A binder for this site on the toxin CcdB, from Burkholderiales genera incertae sedis, faces a mixed chemical problem. It must cover exposed prolines and aliphatic side chains while finding polar partners for the glutamates among them. All structures and binding effects described here are computational predictions, not experimental measurements.

Target sequence: MARYDVYANPSVRERPHTPFLLDVQNDFIDAIGSRVVIPLRSAADFGPPALRLNPVIEVDGLEYVLDTAALGAIVRSELRQPLANLRIHQPLIAEALDALFGAY

Starting nanobody sequence: QVQLVESGGGSVQAGGSLRLSCAASGSLFGIQYVGWYRQAPGKQRELVAAITSGGSPGYADFVKGRFTISRDNAKNTVYLQMNSLKPEDTAVYYCKALRVIASGKAEIYNYWGQGTQVTVSS

Predicted complex (target, then binder):
Amino acid sequence: MARYDVYANPSVRERPHTPFLLDVQNDFIDAIGSRVVIPLRSAADFGPPALRLNPVIEVDGLEYVLDTAALGAIVRSELRQPLANLRIHQPLIAEALDALFGAY
Amino acid sequence: QVQLVESGGGSVQAGGSLRLSCAASGSLFGIQYVGWYRQAPGKQRELVAAITSGGSPGYADFVKGRFTISRDNAKNTVYLQMNSLKPEDTAVYYCKALRVIASGKAEIYNYWGQGTQVTVSS
């Protein structure tokens, strides 16, 4: 379990619109029973993406929209084996978080 | 429409260096990032490095500090400086631009270059 790990959404109901969750929690924060995640949305179901806030990210050759403003916490036990890691895209993810929180 | 032209490939001995170039032309609005991918025979294409439109670089773990991606905005060109090359780096290297247009739902366009061969001999 590491930052930028991608998980299947444990909610079967949500999977058609939100197939994956992206872990964005700092690896130094590893004693807490939860992880901060951002939904990866099906592009067909996502409205107009906002520049920088909603980057398109590739998972296994398919494109998904990072719904950064919908970040939330999930209990660690809900997260299964990671499917991928998006560390190579950390600059896009970092720019999205900066857009959300207002970097100085 | 975006066109990408790679250059700078070739043959080099292990430990050597090459610099790949990806020159972009056409309508560059909406490019989210430019990435270098590689594909060795019998293997899947893999992302090596990417640079955002803002200039922030990202690297695959196997790069281990040997490669540097950069760009020159005046020339609309993205570079991959490859140092300490190993035989395992032998592959065709492709440049890709991901363009996103938000005219309602996301319109996602992937533009690929023709590829340039890199061969590293022991």
């Amino acid at each position: 379990m590491a930052r930028y790990d991608v998980y299947a959404n444990p909610s079967v109901r949500e999977r058609p619109h939100t197939p994956f969750l992206l872990d964005v929690q700092n690896d130094f924060i590893d004693a807490i029973g939860s992880r901060v995640v951002i939904p990866l949305r099906s592009a067909a179901d996502f409205g107009p993406p906002a520049l920088r806030l909603n980057p398109v990210i590739e998972v296994d050759g398919l494109e998904y929209v990072l719904d950064t403003a919908a970040l939330g916490a999930i209990v660690r036990s809900e997260l299964r084996q990671p499917l991928a890691n998006l560390r190579i895209h950390q600059p896009l993810i970092a720019e999205a978080l900066d857009a959300l929180f207002g970097a100085y | 429409q975006v066109q990408l032209v790679e250059s700078g490939g070739g043959s080099v001995q292990a430990g050597g260096s090459l610099r790949l170039s990806c020159a972009a032309s056409g309508s560059l609005f909406g490019i989210q990032y430019v990435g270098w991918y590689r594909q060795a025979p019998g293997k899947q294409r893999e992302l090596v490095a990417a640079i955002t439109s803002g200039g922030s670089p990202g690297y695959a773990d196997f790069v281990k500090g040997r490669f540097t991606i950069s760009r020159d905005n005046a020339k609309n060109t993205v570079y991959l400086q490859m140092n300490s090359l190993k035989p395992e780096d032998t592959a065709v290297y492709y440049c890709k631009a991901l363009r996103v247009i938000a005219s309602g739902k996301a319109e996602i366009y992937n533009y690929w270059g023709q590829g340039t061969q890199v061969t590293v001999s022991s």

Numbering is sequential along each chain, with no antibody scheme. Initially, binder Gln32, Leu98, Val100 and Ile108 surround target Val56, while binder Tyr33 and Thr52 rest on the helix bearing target Leu92. Binder Tyr37 and Lys96 pair with target Glu58, Asn110 with target Glu63, and Thr52 with target Glu95. Every substitution is in the binder, and each variant is built on and compared with the running best.

## Variant 1: position 102

A102M, in CDR3, is predicted to destabilize the complex. Alanine packs against target Pro49, and methionine extends that contact to Leu51. The extra reach brings no benefit, perhaps because confining a flexible side chain costs more than it returns.

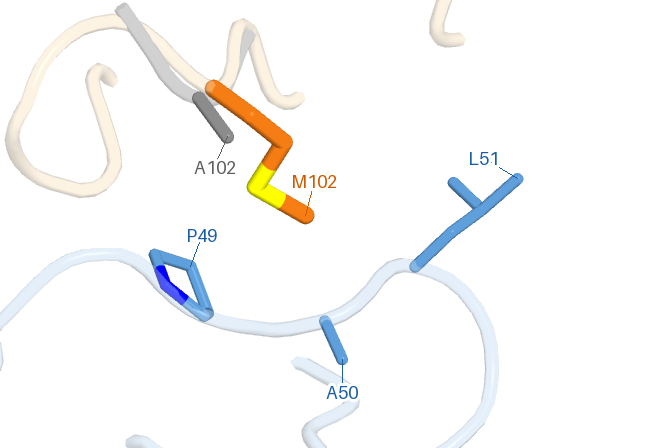
A102M beside target Pro49 and Leu51, with the old side chain gray, the new one orange and target residues blue. Dashes in these pictures mark polar contacts in a single prediction; the text follows the consensus of the predictions, so the two can differ.

## Variant 2: position 54

With G54R, in CDR2, predicted binding is improved. Glycine only grazes target Glu95, whereas arginine packs against it. That contact apparently outweighs placing a positive charge near target Arg52. This variant becomes the running best.

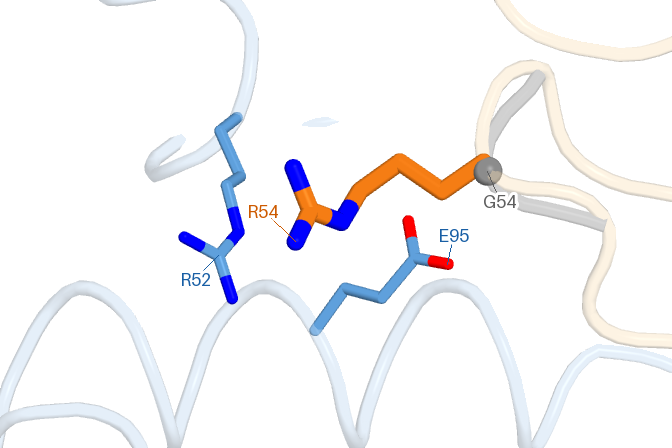
G54R with target Arg52 and Glu95.

## Variant 3: positions 57 and 58

P57S and G58V together make predicted binding much weaker. In CDR2, serine remains as peripheral as proline was, and valine packs on target Pro91. Elsewhere, binder Ala102 gains target Pro48, but Tyr33 loses target His89 and Tyr37 loses its hydrogen bond to target Glu58. Replacing two conformationally unusual residues may shift how the binder sits.

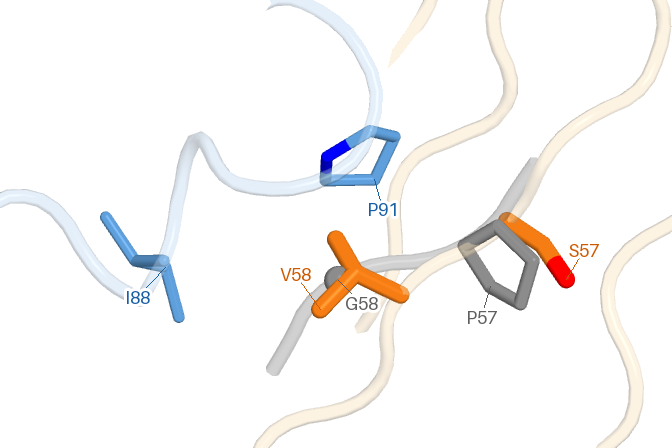
P57S and G58V near target Ile88 and Pro91.

## Variant 4: position 105

K105R leaves predicted binding essentially unchanged. Both of these long, basic CDR3 residues hydrogen-bond to the backbone of target Ala44. Lysine is retained.

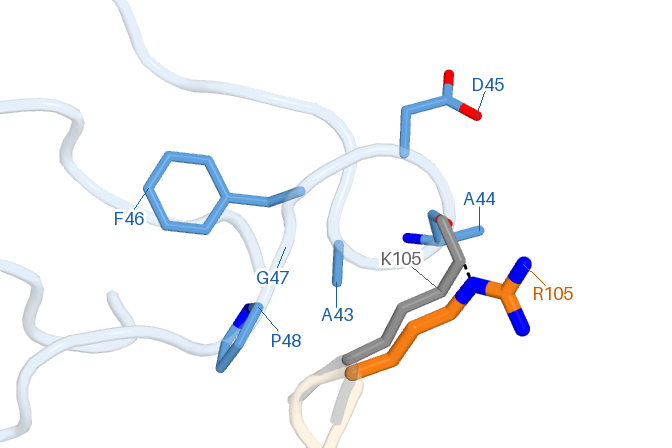
K105R beside the target loop from Ala43 to Pro48.

## Variant 5: position 57

P57I gives a poorer predicted binder. Proline skims target Pro91, and isoleucine skims Pro91 and Gln90, so contacts explain little. Both replacements tried here remove a ring that may help hold CDR2 in shape.

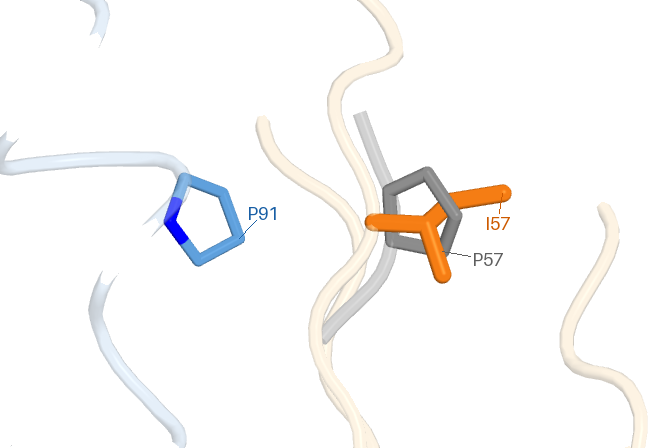
P57I near target Pro91.

## Variant 6: position 33

Y33Q, in CDR1, is predicted to be tolerated, with no clear gain. Tyrosine packs on target His89 and Leu92, while glutamine keeps the Leu92 contact and hydrogen-bonds to His89. A polar interaction seems able to replace some aromatic packing. Tyrosine stays.

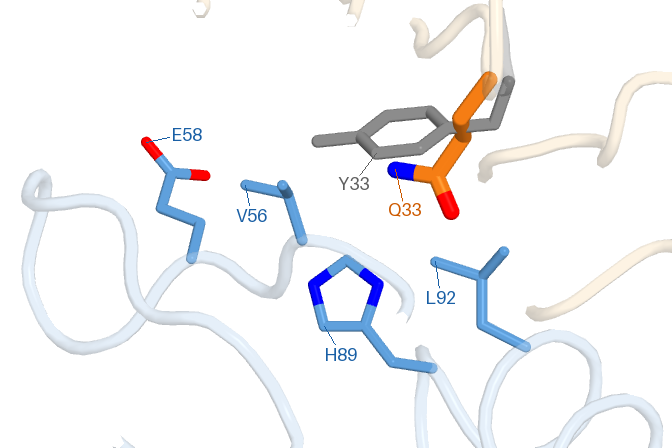
Y33Q with target His89 and Leu92.

## Variant 7: position 59

After Y59A, predicted binding is about the same. Either residue at this CDR2 position makes only glancing contact with target Ile88, suggesting that the ring contributes little. The running best stands.

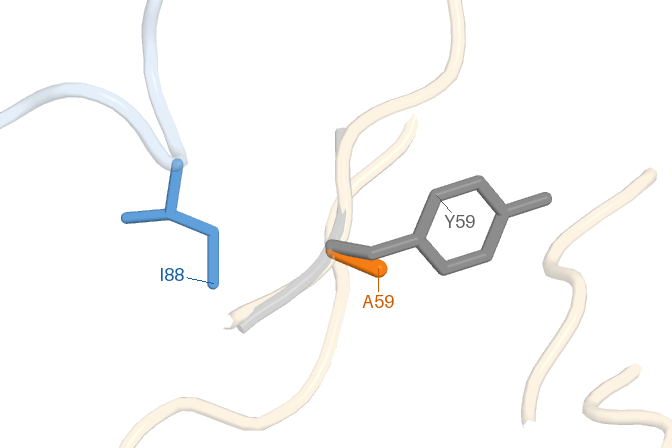
Y59A near target Ile88.

## Variant 8: positions 32, 52, 56 and 58

Q32L, T52P, S56A and G58P are together predicted to be severely damaging, and no reliable binding arrangement emerges. In the running best, Gln32 hydrogen-bonds to the backbone of target Val56, while Thr52 and Ser56 hydrogen-bond to target Glu95. None of the new side chains can make those bonds, and two added prolines may distort CDR2. The individual effects cannot be separated.

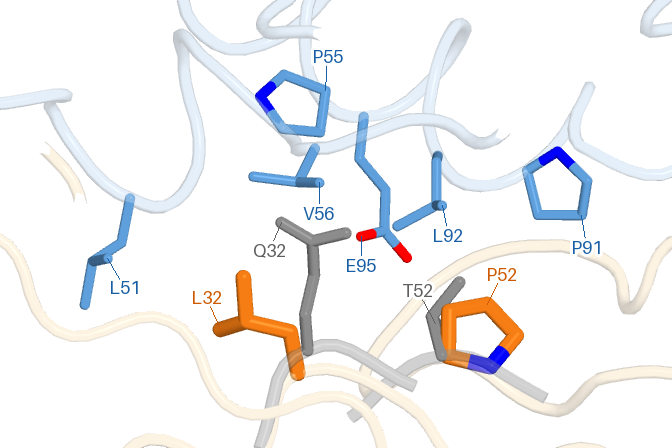
Q32L and T52P, laid onto the earlier design's pose, with target Val56, Leu92 and Glu95.

## Variant 9: positions 100 and 104

Predicted binding is reduced by V100W with G104M, both in CDR3. Valine packs on target Leu51 and Val56, and tryptophan adds Pro49 and Asn54. Methionine, like glycine, merely brushes the target loop around Gly47. The indole may be too bulky for its site, though it is not tested alone.

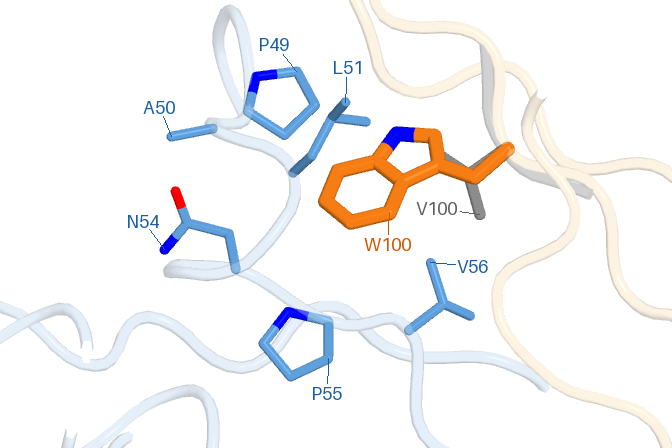
V100W among target Pro49, Leu51, Asn54 and Val56.

## Variant 10: positions 52, 56, 100 and 104

T52R, S56Q, V100T and G104L yield a far poorer predicted binder, whose placement on the target is uncertain. Thr52 had fitted against target Pro91, Leu92 and Glu95, where arginine may lack room despite its complementary charge. Threonine at 100 also brings a hydroxyl to a nonpolar patch. Either could contribute, as could the other substitutions.

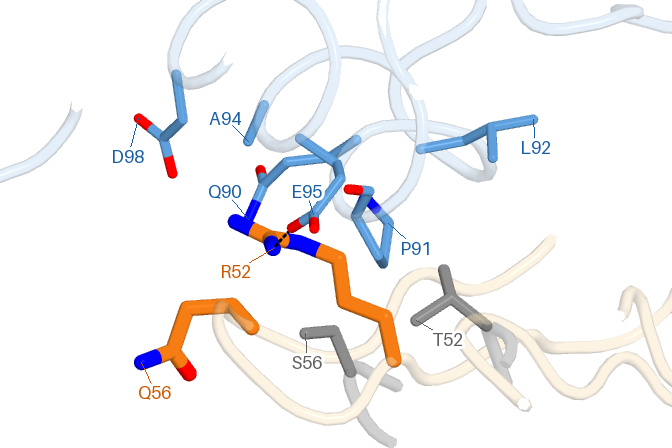
T52R and S56Q near target Pro91, Leu92 and Glu95.

## Variant 11: positions 33, 54, 56 and 106

The combination Y33I, R54G, S56R and A106L is predicted to destabilize the complex greatly. Arg56 lies along the target helix and forms a salt bridge with Asp98, while Gly54 trades side-chain packing on target Glu95 for a backbone hydrogen bond. However, Ile33 loses target His89, and Leu106 contacts target Ala43 instead of Pro49. The hydrogen bonds from binder Tyr37 to target Glu58 and binder Lys105 to target Ala44 also disappear. The new salt bridge seemingly cannot offset such scattered losses.

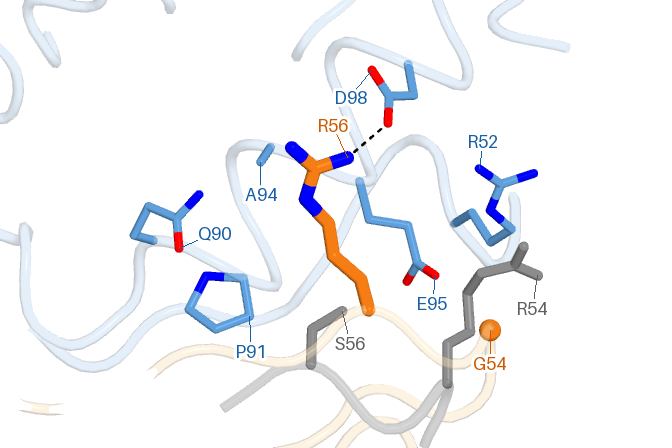
S56R and R54G with target Pro91, Glu95 and Asp98.

## Variant 12: position 106

A106P, in CDR3, has no clear effect on predicted binding. Proline keeps alanine's contact with target Pro49 and adds Ala43 and Phe46. The ring fits, but this broader packing is not enough to displace the running best.

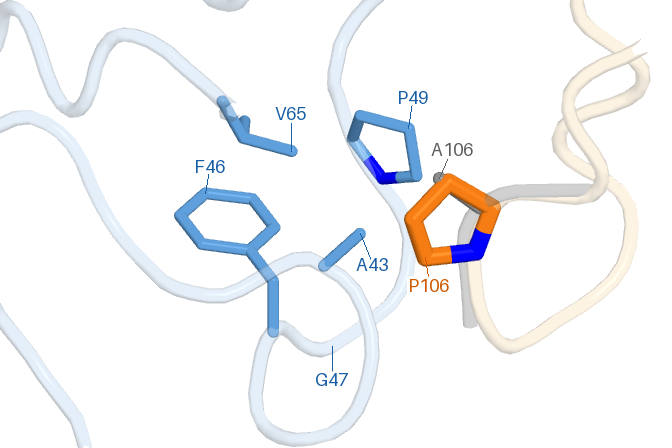
A106P with target Ala43, Phe46 and Pro49.

## Variant 13: positions 54 and 59

R54S with Y59H is predicted to be neutral. Serine hydrogen-bonds to target Glu95 where arginine packed against it, and histidine remains at the fringe of target Ile88. Engaging Glu95 may therefore matter more at position 54 than carrying a positive charge. Neither substitution is kept.

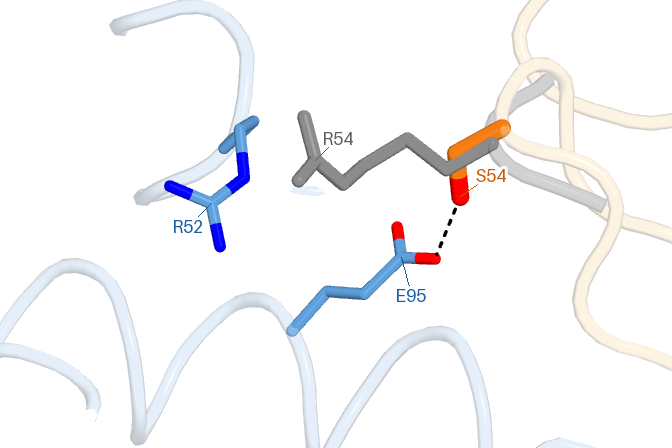
R54S with target Arg52 and Glu95.

## Variant 14: positions 56 and 104

Predicted binding is stronger with S56N and G104W. Asparagine preserves serine's hydrogen bond to target Glu95 but gives up packing on Pro91, and tryptophan only skirts target Gly47 and Pro48. Binder Lys105 loses its bond to target Ala44. These contacts do not explain the gain, and neither substitution is isolated. Both enter the running best.

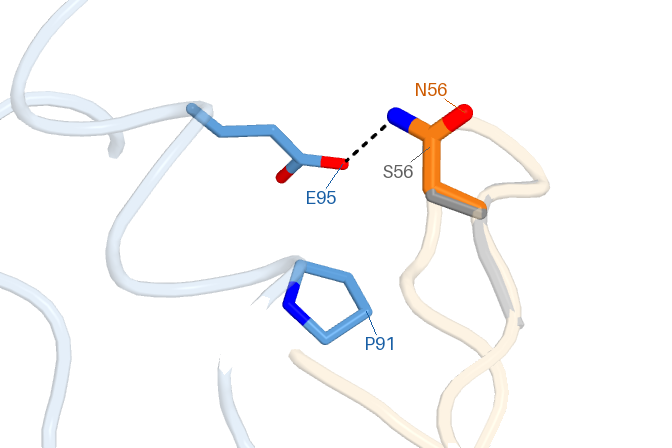
S56N with target Pro91 and Glu95.

## Variant 15: position 100

V100S is predicted to be damaging. Valine covers target Leu51 and Val56, whereas the smaller, polar serine scarcely reaches Val56. Together with the tryptophan and threonine variants, this suggests a preference for a medium-sized nonpolar side chain.

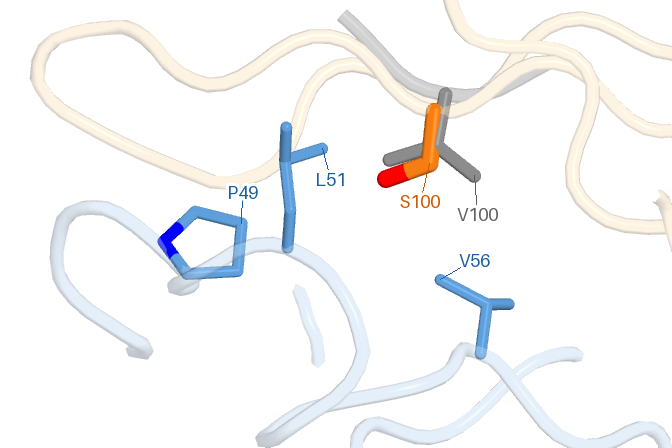
V100S near target Leu51 and Val56.

## Variant 16: positions 59, 99, 104 and 106

Y59T, R99E, W104R and A106P are jointly predicted to be advantageous. Proline now packs on target Phe46, Pro49 and Val65, where alanine met only Pro49. Positions 59 and 104 remain peripheral, and neither residue at CDR3 position 99 makes steady target contact. Since A106P alone was neutral on an earlier background, the gain cannot simply be assigned to it. All four are carried forward.

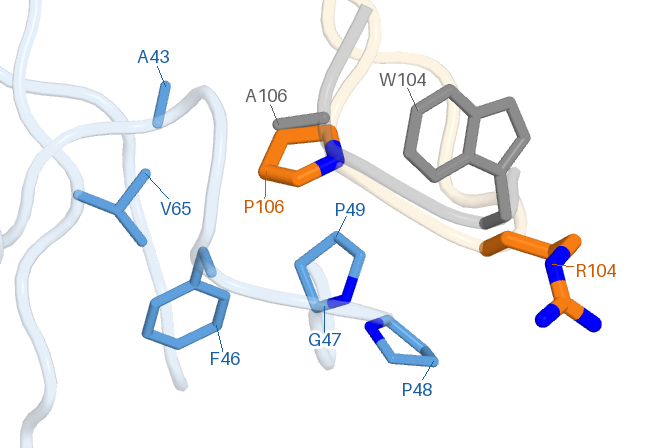
A106P and W104R with target Phe46, Gly47, Pro48, Pro49 and Val65.

## Variant 17: positions 32, 33, 52 and 104

With Q32I, Y33I, T52H and R104N, predicted binding is sharply reduced, and the complex cannot be modelled with confidence. Arg104 was peripheral, but Gln32, Tyr33 and Thr52 all packed on target Leu92. Reshaping that cluster while removing the side chains bonded to target Val56 and Glu95 plausibly accounts for the loss.

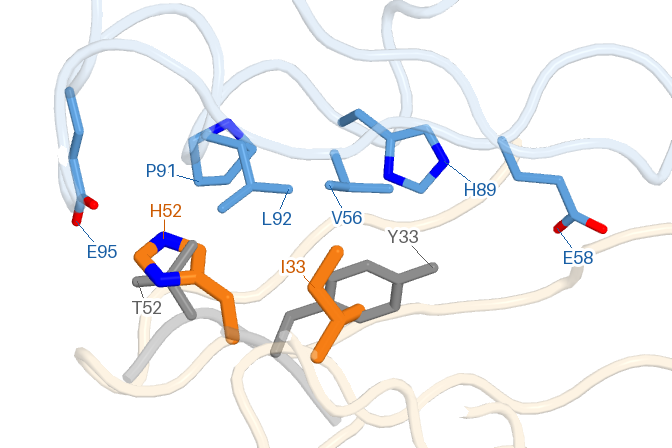
T52H and Y33I around target His89, Pro91, Leu92 and Glu95.

## The resulting design

Variant 16 is the overall best, a far better predicted binder than the start, with a confidently modelled interface. It carries G54R, S56N, Y59T, R99E, G104R and A106P.

Final sequence: QVQLVESGGGSVQAGGSLRLSCAASGSLFGIQYVGWYRQAPGKQRELVAAITSRGNPGTADFVKGRFTISRDNAKNTVYLQMNSLKPEDTAVYYCKALEVIASRKPEIYNYWGQGTQVTVSS

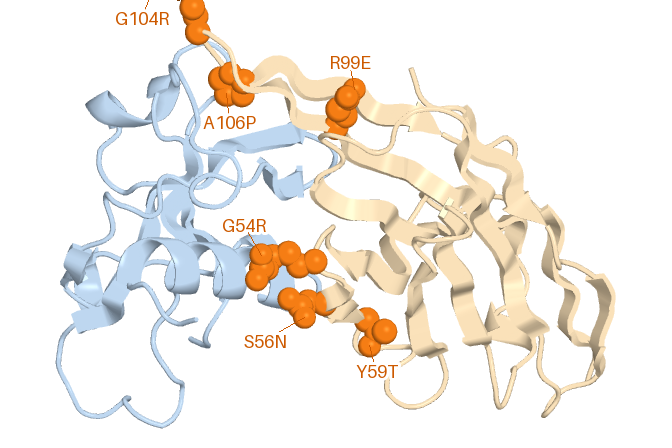
The whole final complex, with the target pale blue, the binder pale orange and side chains that differ from the start as orange spheres.

## What the target asks of a binder

The predictions favor compact nonpolar coverage of target Pro49, Leu51 and Val56, supplied by binder Leu98, Val100, Ala102 and Ile108, with alanine or proline at 106. They also favor polar partners for the target's glutamates: Tyr37 and Lys96 for Glu58, Asn110 for Glu63, and Thr52 and Asn56 for Glu95, supported by arginine or possibly serine at 54. Binder Gln32 and Thr52 combine packing with hydrogen bonding and appear worth preserving, although they are only ever replaced alongside other residues. Position 33 accepts tyrosine or glutamine against target His89 and Leu92, while peripheral positions 59 and 104 allow varied chemistry.

The predictions argue against methionine at 102, a small polar or perhaps a very large residue at 100, loss of binder Pro57, and replacing several central contacts at once. Additional contacts alone do not ensure stronger predicted binding, especially when established hydrogen bonds are lost in exchange.